# Mutating a minibinder against a Pandoraea MarR family regulator

The target is a MarR family winged helix-turn-helix transcriptional regulator from Pandoraea: MRADDSAGVSAAQAGVLFYLLHHDDALVGEVGAALHLSPSSMTGLANRMVNAGLLARHADAVDGRATRLSVTAAGRKAITRAREVLAELNARLHADFSEAELTVVARWLGNLQTQFPTDE

The starting binder has 69 residues: MSEKIKKKIEIKIGIISMLILMLFVERFGGSEDEEESEELLVYLRGYIHYLQPELEEAEREIREEEEEE

The two are predicted to dock like this:
């Protein structure tokens, strides 16, 4: 009963919605791969989001066993506030650092992942 | 023009900041907080995937204006 009283989307649900804003109608497998979710985790997450009215699902026209996801109007409404929060966070972060400084940090961290991979 | 460049810079910094946070969580996230870390990583990856096409569009708009003379 508590999930419907949370008054918002979970962090993982927000991630799916963000991805689909520019990749609408993507295959469930594509979404899972992009977000580094196992197939079972992605399927469970998609089922919950469809049941909550945030996504619609349908079979792929070419491969009827494949499932595609699209964002509903309710899903678009649910993510709008989270976008505002992230924009505010971003503005505060760059107020203390230049783009060049942040680029060096990102490059260094990215090189660590390349040289010493984790279980992405 | 100035507004388009400002928009591009803001998007780029947003991508870099979220990438830094994502990489930090992947590297230094604890095993006891693994579920919370995975939720955050999904969130950050999704947002980066939203911002990347926005950056590409902003870059294209600037390039096209520079090429028009």

The binder's first helix lies against target N90, H94, E99, L102, L109 and Q113. Its second covers the target's A11 to H22 stretch, A34 to L37, R83 and L86. All structures and binding outcomes here are computed, and none is measured.

Each trial mutates the baseline, the best binder so far, beginning with the starting design.

## Trial 1: G14L, R45F

Binder G14 grazes target N90, while R45 rests on target L35 and hydrogen-bonds to H36. Predicted binding is far weaker. The binder shifts, with L14 meeting target A106. F45 still packs but cannot make arginine's hydrogen bond, so both that loss and the new bulk at 14 may matter.

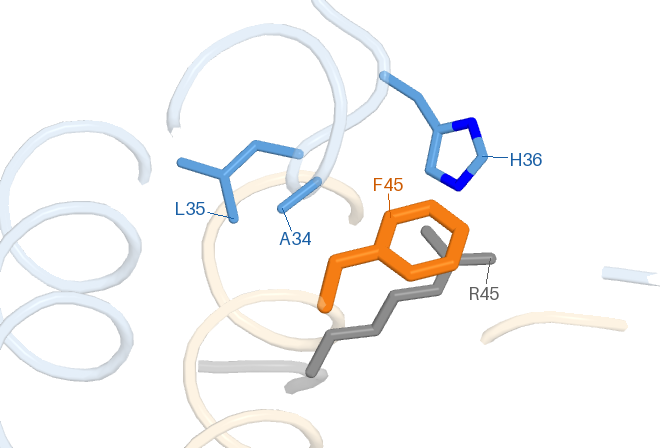
R45F beside target A34, L35 and H36, with the old side chain gray, the new one orange and target residues blue. Throughout, dashed lines are the polar contacts of just the one model drawn; some don't hold up in repeat predictions, and the text doesn't count them.

## Trial 2: E39W, R45S

Binder E39 hydrogen-bonds to the backbone of target A12, and R45 to H36. The variant is predicted to bind much worse. W39 only leans on A12, and the short S45 keeps target L35 but misses H36. Losing these polar anchors is a likely cause.

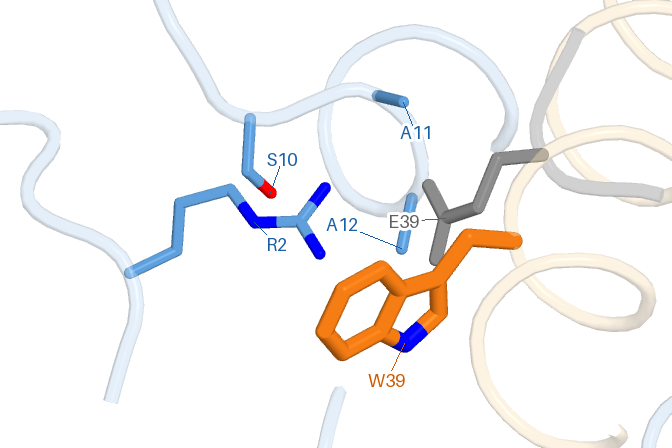
E39W near target S10, A11 and A12.

## Trial 3: E39F, Y43V, R45S, G46Q

Besides E39 and R45, this changes binder Y43, which covers target A11, A14, F18 and L86, and G46, which skims target G15, F18, Y19 and L35. By the model, the variant is far less likely to bind. No reliable pose emerges, so blame cannot be assigned.

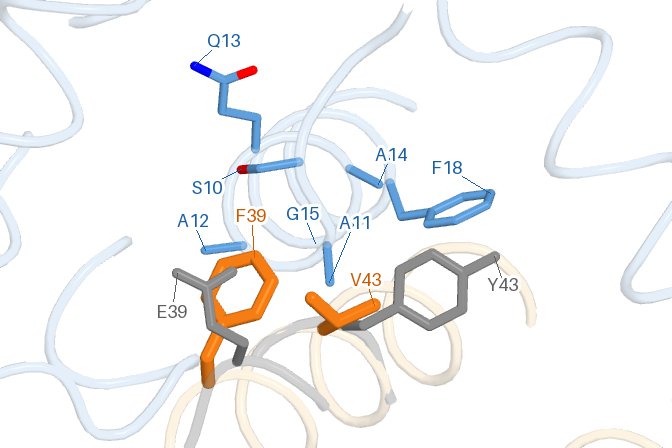
Y43V and E39F overlaid near target A11, A12, A14 and F18.

## Trial 4: Y47I, E54G

Binder Y47 lies against target F18 and L86, and E54 hydrogen-bonds to target H22. The result is a poorer predicted binder. I47 keeps only F18, binder Y43 also loses L86, and G54 has no side chain for H22. A new backbone hydrogen bond between binder Y50 and H22 apparently does not compensate.

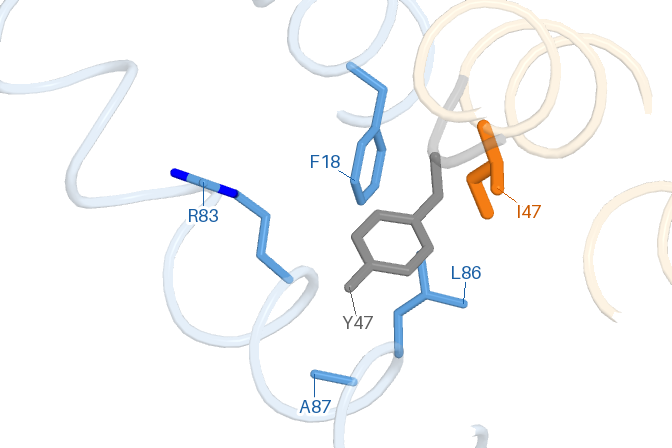
Y47I beside target F18, R83 and L86.

## Trial 5: I20V, G46Q

Binder I20 touches target L109, and G46 faces target G15 and its neighbors. Predicted binding is much weaker, and the model cannot place the binder confidently. Glycine lets helices approach closely, so glutamine may not fit, although I20V is not tested separately.

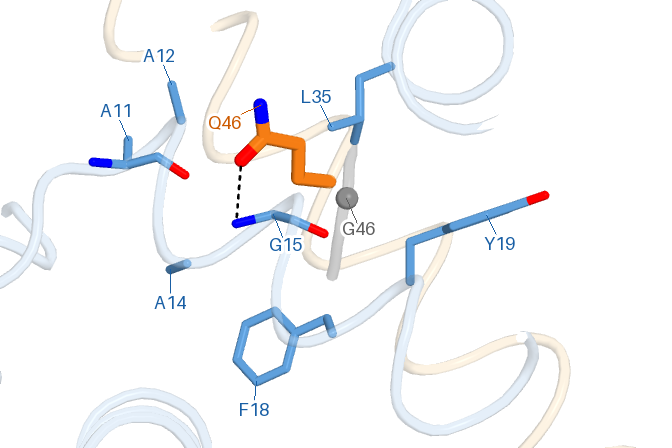
G46Q among target G15, F18, Y19 and L35.

## Trial 6: I13V, I16M, S17K, E26Q

Binder I13 packs against target H94 and L102, and I16 against L102. S17 brushes target L93, and E26 brushes Q113 and T118. This combination is predicted to bind worse. V13 and M16 give up the packing, and Q26 has no lasting contact. K17 gains H94 and a salt bridge to target E99, seemingly too little to replace the hydrophobic contacts.

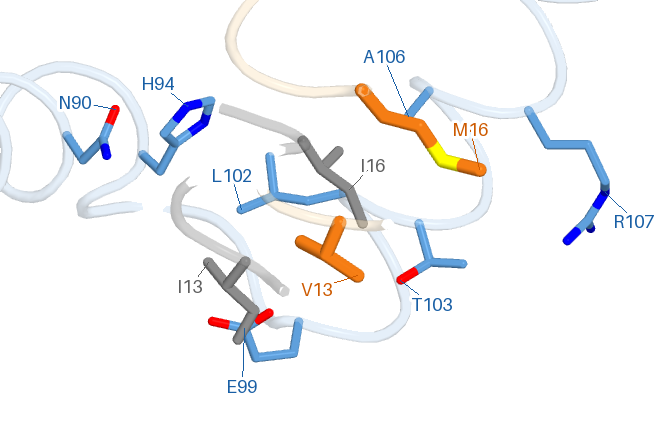
I16M and I13V near target H94, L102, T103 and A106.

## Trial 7: K12E, I16N, E39K, Y43I

Binder K12 forms a salt bridge with target E99, I16 touches L102, E39 bonds to A12, and Y43 spans A11 to F18 and L86. The model rates the variant less likely to bind. The charge reversals remove the salt bridge and the A12 bond, and I43 misses F18 and L86. These losses probably outweigh new contacts, including N16 with target L109.

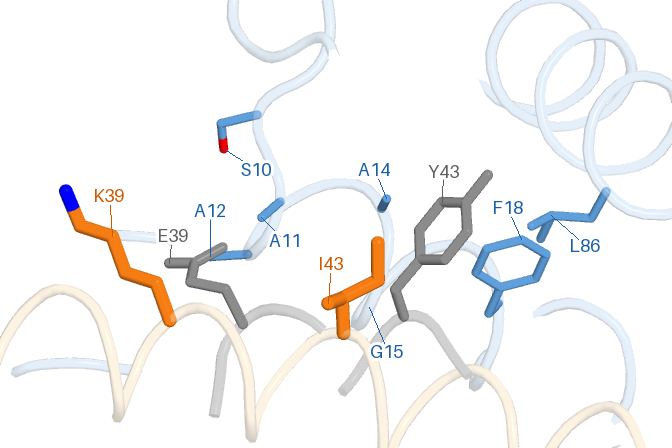
Y43I and E39K near target A11, A12, A14, F18 and L86.

## Trial 8: I20F, P53G

Binder I20 rests on target L109, and P53 on target H22. Predicted binding is about the same, and the baseline stays. F20 finds no stable partner and G53 hardly reaches H22, but binder E57 now packs there, perhaps making up the difference.

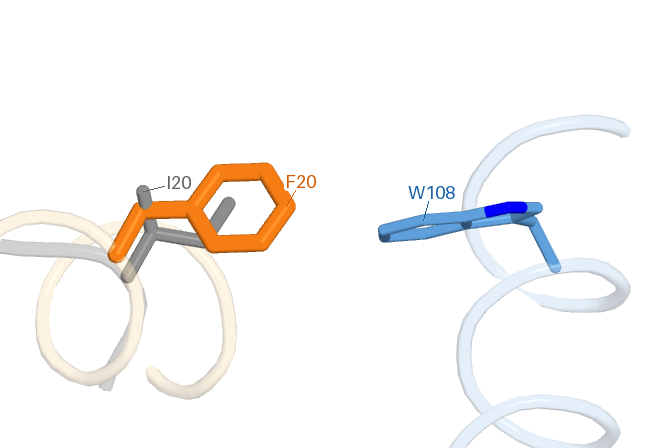
I20F with target W108, the old binder overlaid on the new pose.

## Trial 9: G46N, Y50M

Binder G46 sits near target G15. Y50 packs against target F18, L21 and H22 and hydrogen-bonds to R83. The pair gives a far poorer predicted binder, with no trustworthy pose. Crowding at 46, loss of the broad ring at 50, or both could be responsible.

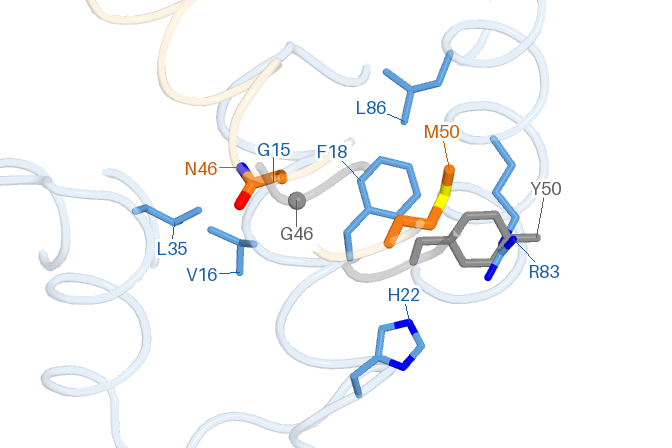
Y50M and G46N near target G15, F18, H22 and R83.

## Trial 10: E10P, G14Q, V42T, G46V

Binder E10 makes a backbone hydrogen bond with target N90, which G14 grazes. V42 nestles among target A12, L35 and L37, and G46 faces G15. The variant is predicted to bind far worse and has no dependable pose. Proline can disrupt a helix, threonine brings polarity to a hydrophobic patch, and both glycines gain bulk, so several explanations fit.

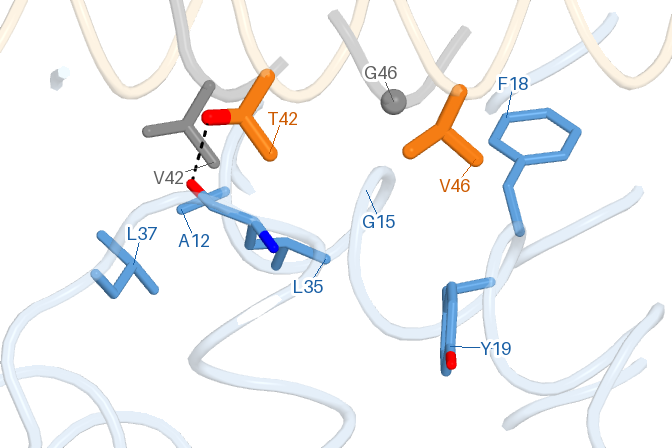
V42T and G46V near target A12, G15, L35 and L37.

## Trial 11: I20F, E39L

Binder I20 contacts target L109, and E39 bonds to the backbone of target A12. Predicted binding is weaker. F20 again lacks a partner, and L39 only skims A11 and A12. Since I20F was tolerated in trial 8, suspicion falls on leucine, whose side chain cannot hydrogen-bond.

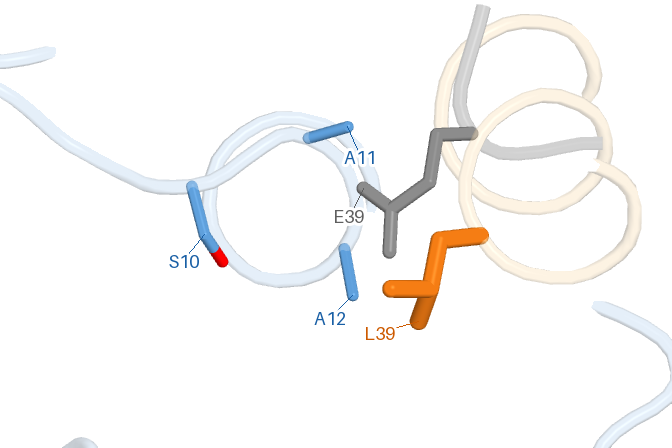
E39L beside target S10, A11 and A12.

## Trial 12: L19Q

Binder L19 has no persistent contact with the target. The mutant is predicted to bind better and becomes the baseline. Q19 hydrogen-bonds to target Q113, suggesting that an amide makes use of a polar neighbor that leucine could not engage. Some contacts elsewhere also differ in the new model.

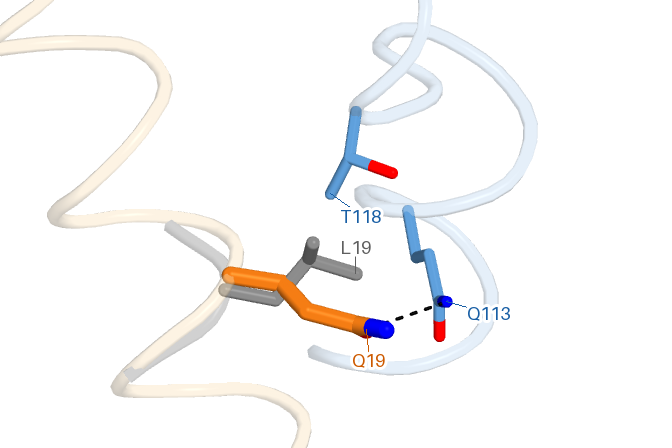
L19Q with target Q113 and T118, the old binder overlaid on the new pose.

## Trial 13: V42Y, H49Y, Y50V, E54L

Binder V42 touches target A12, L35 and L37, and H49 meets Y19 and bonds to the A34 backbone. Y50 covers target F18, L21, H22 and R83, and E54 bonds to H22. Binding is much less likely, by the model. No convincing pose remains, plausibly because so much of the second helix's binding face changes at once.

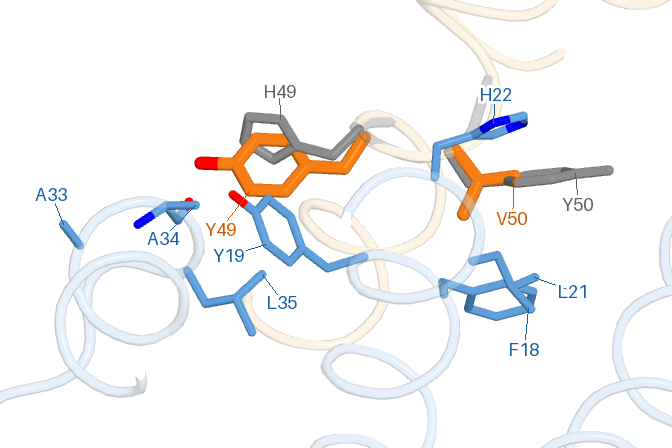
Y50V and H49Y overlaid near target F18, Y19, H22 and A34.

## Trial 14: I5T, E10Y, E39N, V42Y

In this baseline, binder I5 brushes target E99, E10 rests on H94, E39 on A12, and V42 on A12, L35 and L37. The variant is a much poorer predicted binder. Y10 keeps H94 and adds a backbone bond to N90, but T5 and N39 make little or no contact. Y42 loses L35, and binder Y50 loses its bond to target R83. Tyrosine may be too large for valine's niche.

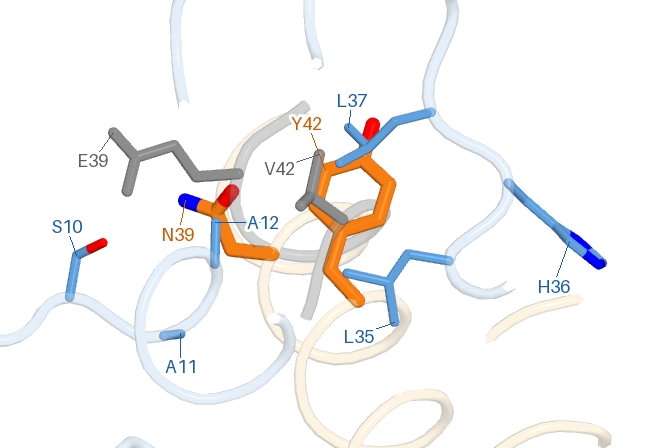
V42Y and E39N near target A12, L35 and L37.

## Trial 15: Y47L

Binder Y47 packs against target F18 and L86. Predicted binding is essentially unchanged, so the mutation is not kept. L47 retains both partners, unlike isoleucine in trial 4. The position seems to need hydrophobic reach more than an aromatic ring.

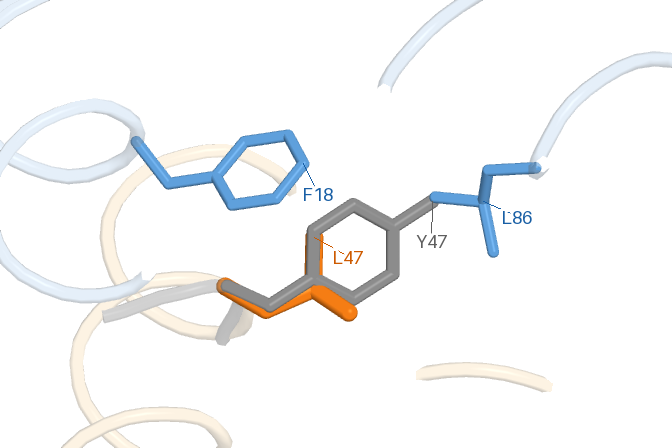
Y47L beside target F18 and L86.

## Trial 16: F24L, Y43F

Binder F24 has no lasting target contact, while Y43 covers target A11, A14 and F18. Predicted binding is stronger, and both mutations join the baseline. F43 keeps the same partners, and L24 has none in this model. Elsewhere, binder K6 gains target F97 and L102, and I20 gains Q113, while Y50 loses its R83 bond. Dropping a hydroxyl may suit the nonpolar patch around 43, but the contacts do not clearly explain the gain.

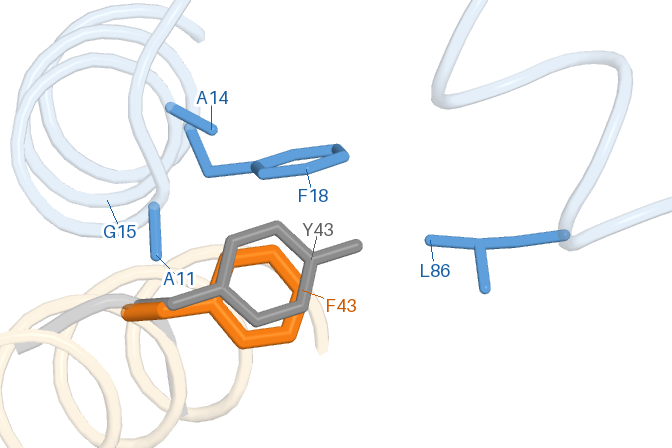
Y43F among target A11, A14, G15 and F18.

## Trial 17: I16Q, M22E, L23R, P53G

Binder I16 now lies on target L109 and Q113, L23 on F116, and P53 on H22, while M22 has no steady partner. The variant is predicted to bind better, and all four mutations carry forward. Q16 keeps the packing, adds target A106, and hydrogen-bonds to Q113 and the A106 backbone. R23 holds F116, E22 grazes target H36, and binder E57 meets H22 as G53 withdraws. The bonds from Q16 are a plausible, though not isolated, source of the gain.

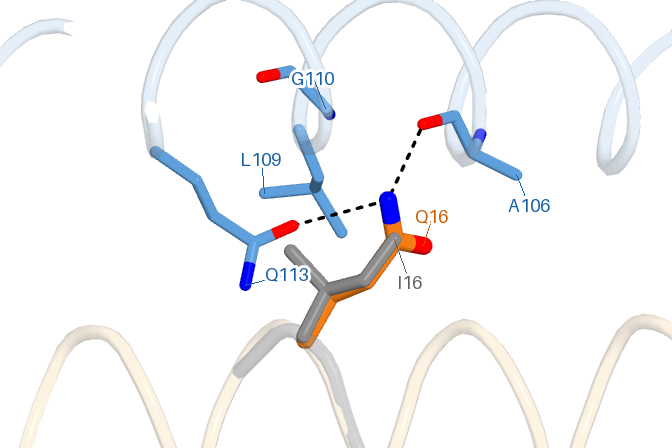
I16Q beside target A106, L109, G110 and Q113.

## Trial 18: K8R, Q16I, Q19K, L24F

Binder K8 has no regular partner. Q16 bonds to target A106 and Q113, Q19 bonds to Q113, and L24 now touches F116. The variant is about as likely to bind, by the model, and the baseline stands. R8 and F24 make no stable contact, I16 keeps L109 and Q113, and K19 only brushes Q113. Binder I9 gains target A106, but other contacts disappear. The contacts do not explain the tie, which cautions against treating the glutamine bonds as essential.

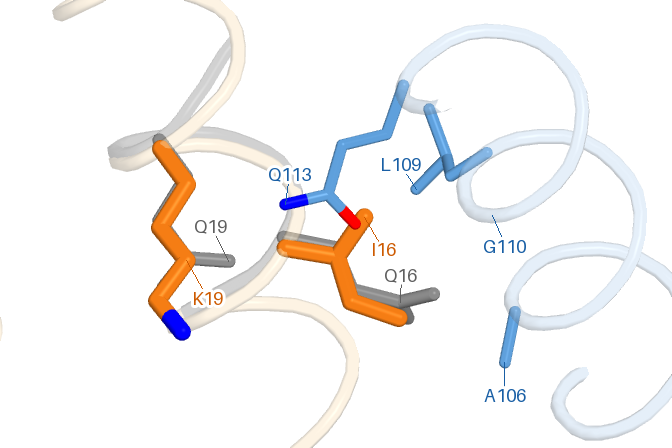
Q16I and Q19K near target A106, L109 and Q113.

## The resulting design

The best design comes from trial 17 and carries I16Q, L19Q, M22E, L23R, F24L, Y43F and P53G. It is predicted to bind far better than the start, with a confidently modelled interface.

Its sequence is: MSEKIKKKIEIKIGIQSMQILERLVERFGGSEDEEESEELLVFLRGYIHYLQGELEEAEREIREEEEEE

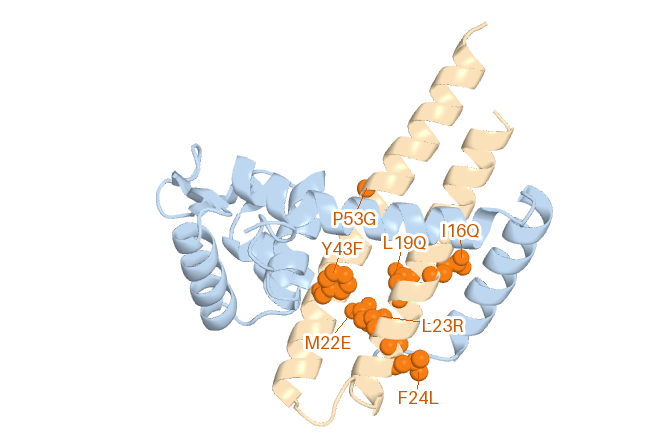
The final complex, with the target pale blue, the binder pale orange and side chains that differ from the start as orange spheres.

## What this target wants

On the binder's second helix, the predictions favor a compact hydrophobic V42 against target A12, L35 and L37, and glycine at 46 opposite target G15. Around target F18, they favor rings at binder 43 and 50, with tyrosine or leucine at 47. Polar side chains border this core: binder E39 bonds to the target's A12 backbone, R45 to H36 and E54 to H22, while H49 lies against Y19 and A34.

On the first helix, they favor isoleucine at 13, covering the target from H94 and L102 to L109. Glutamine at binder 19 helps in place of leucine, and glutamine at 16 also suits target Q113, though neither appears indispensable. Binder positions 20 and 53 tolerate some change.

The predictions argue against enlarging binder G14, G46 or V42, shrinking the rings at 43 and 50, and removing the polar side chains at 39, 45 and 54. Those changes all came alongside others, so the pattern is firmer than the verdict on any single residue.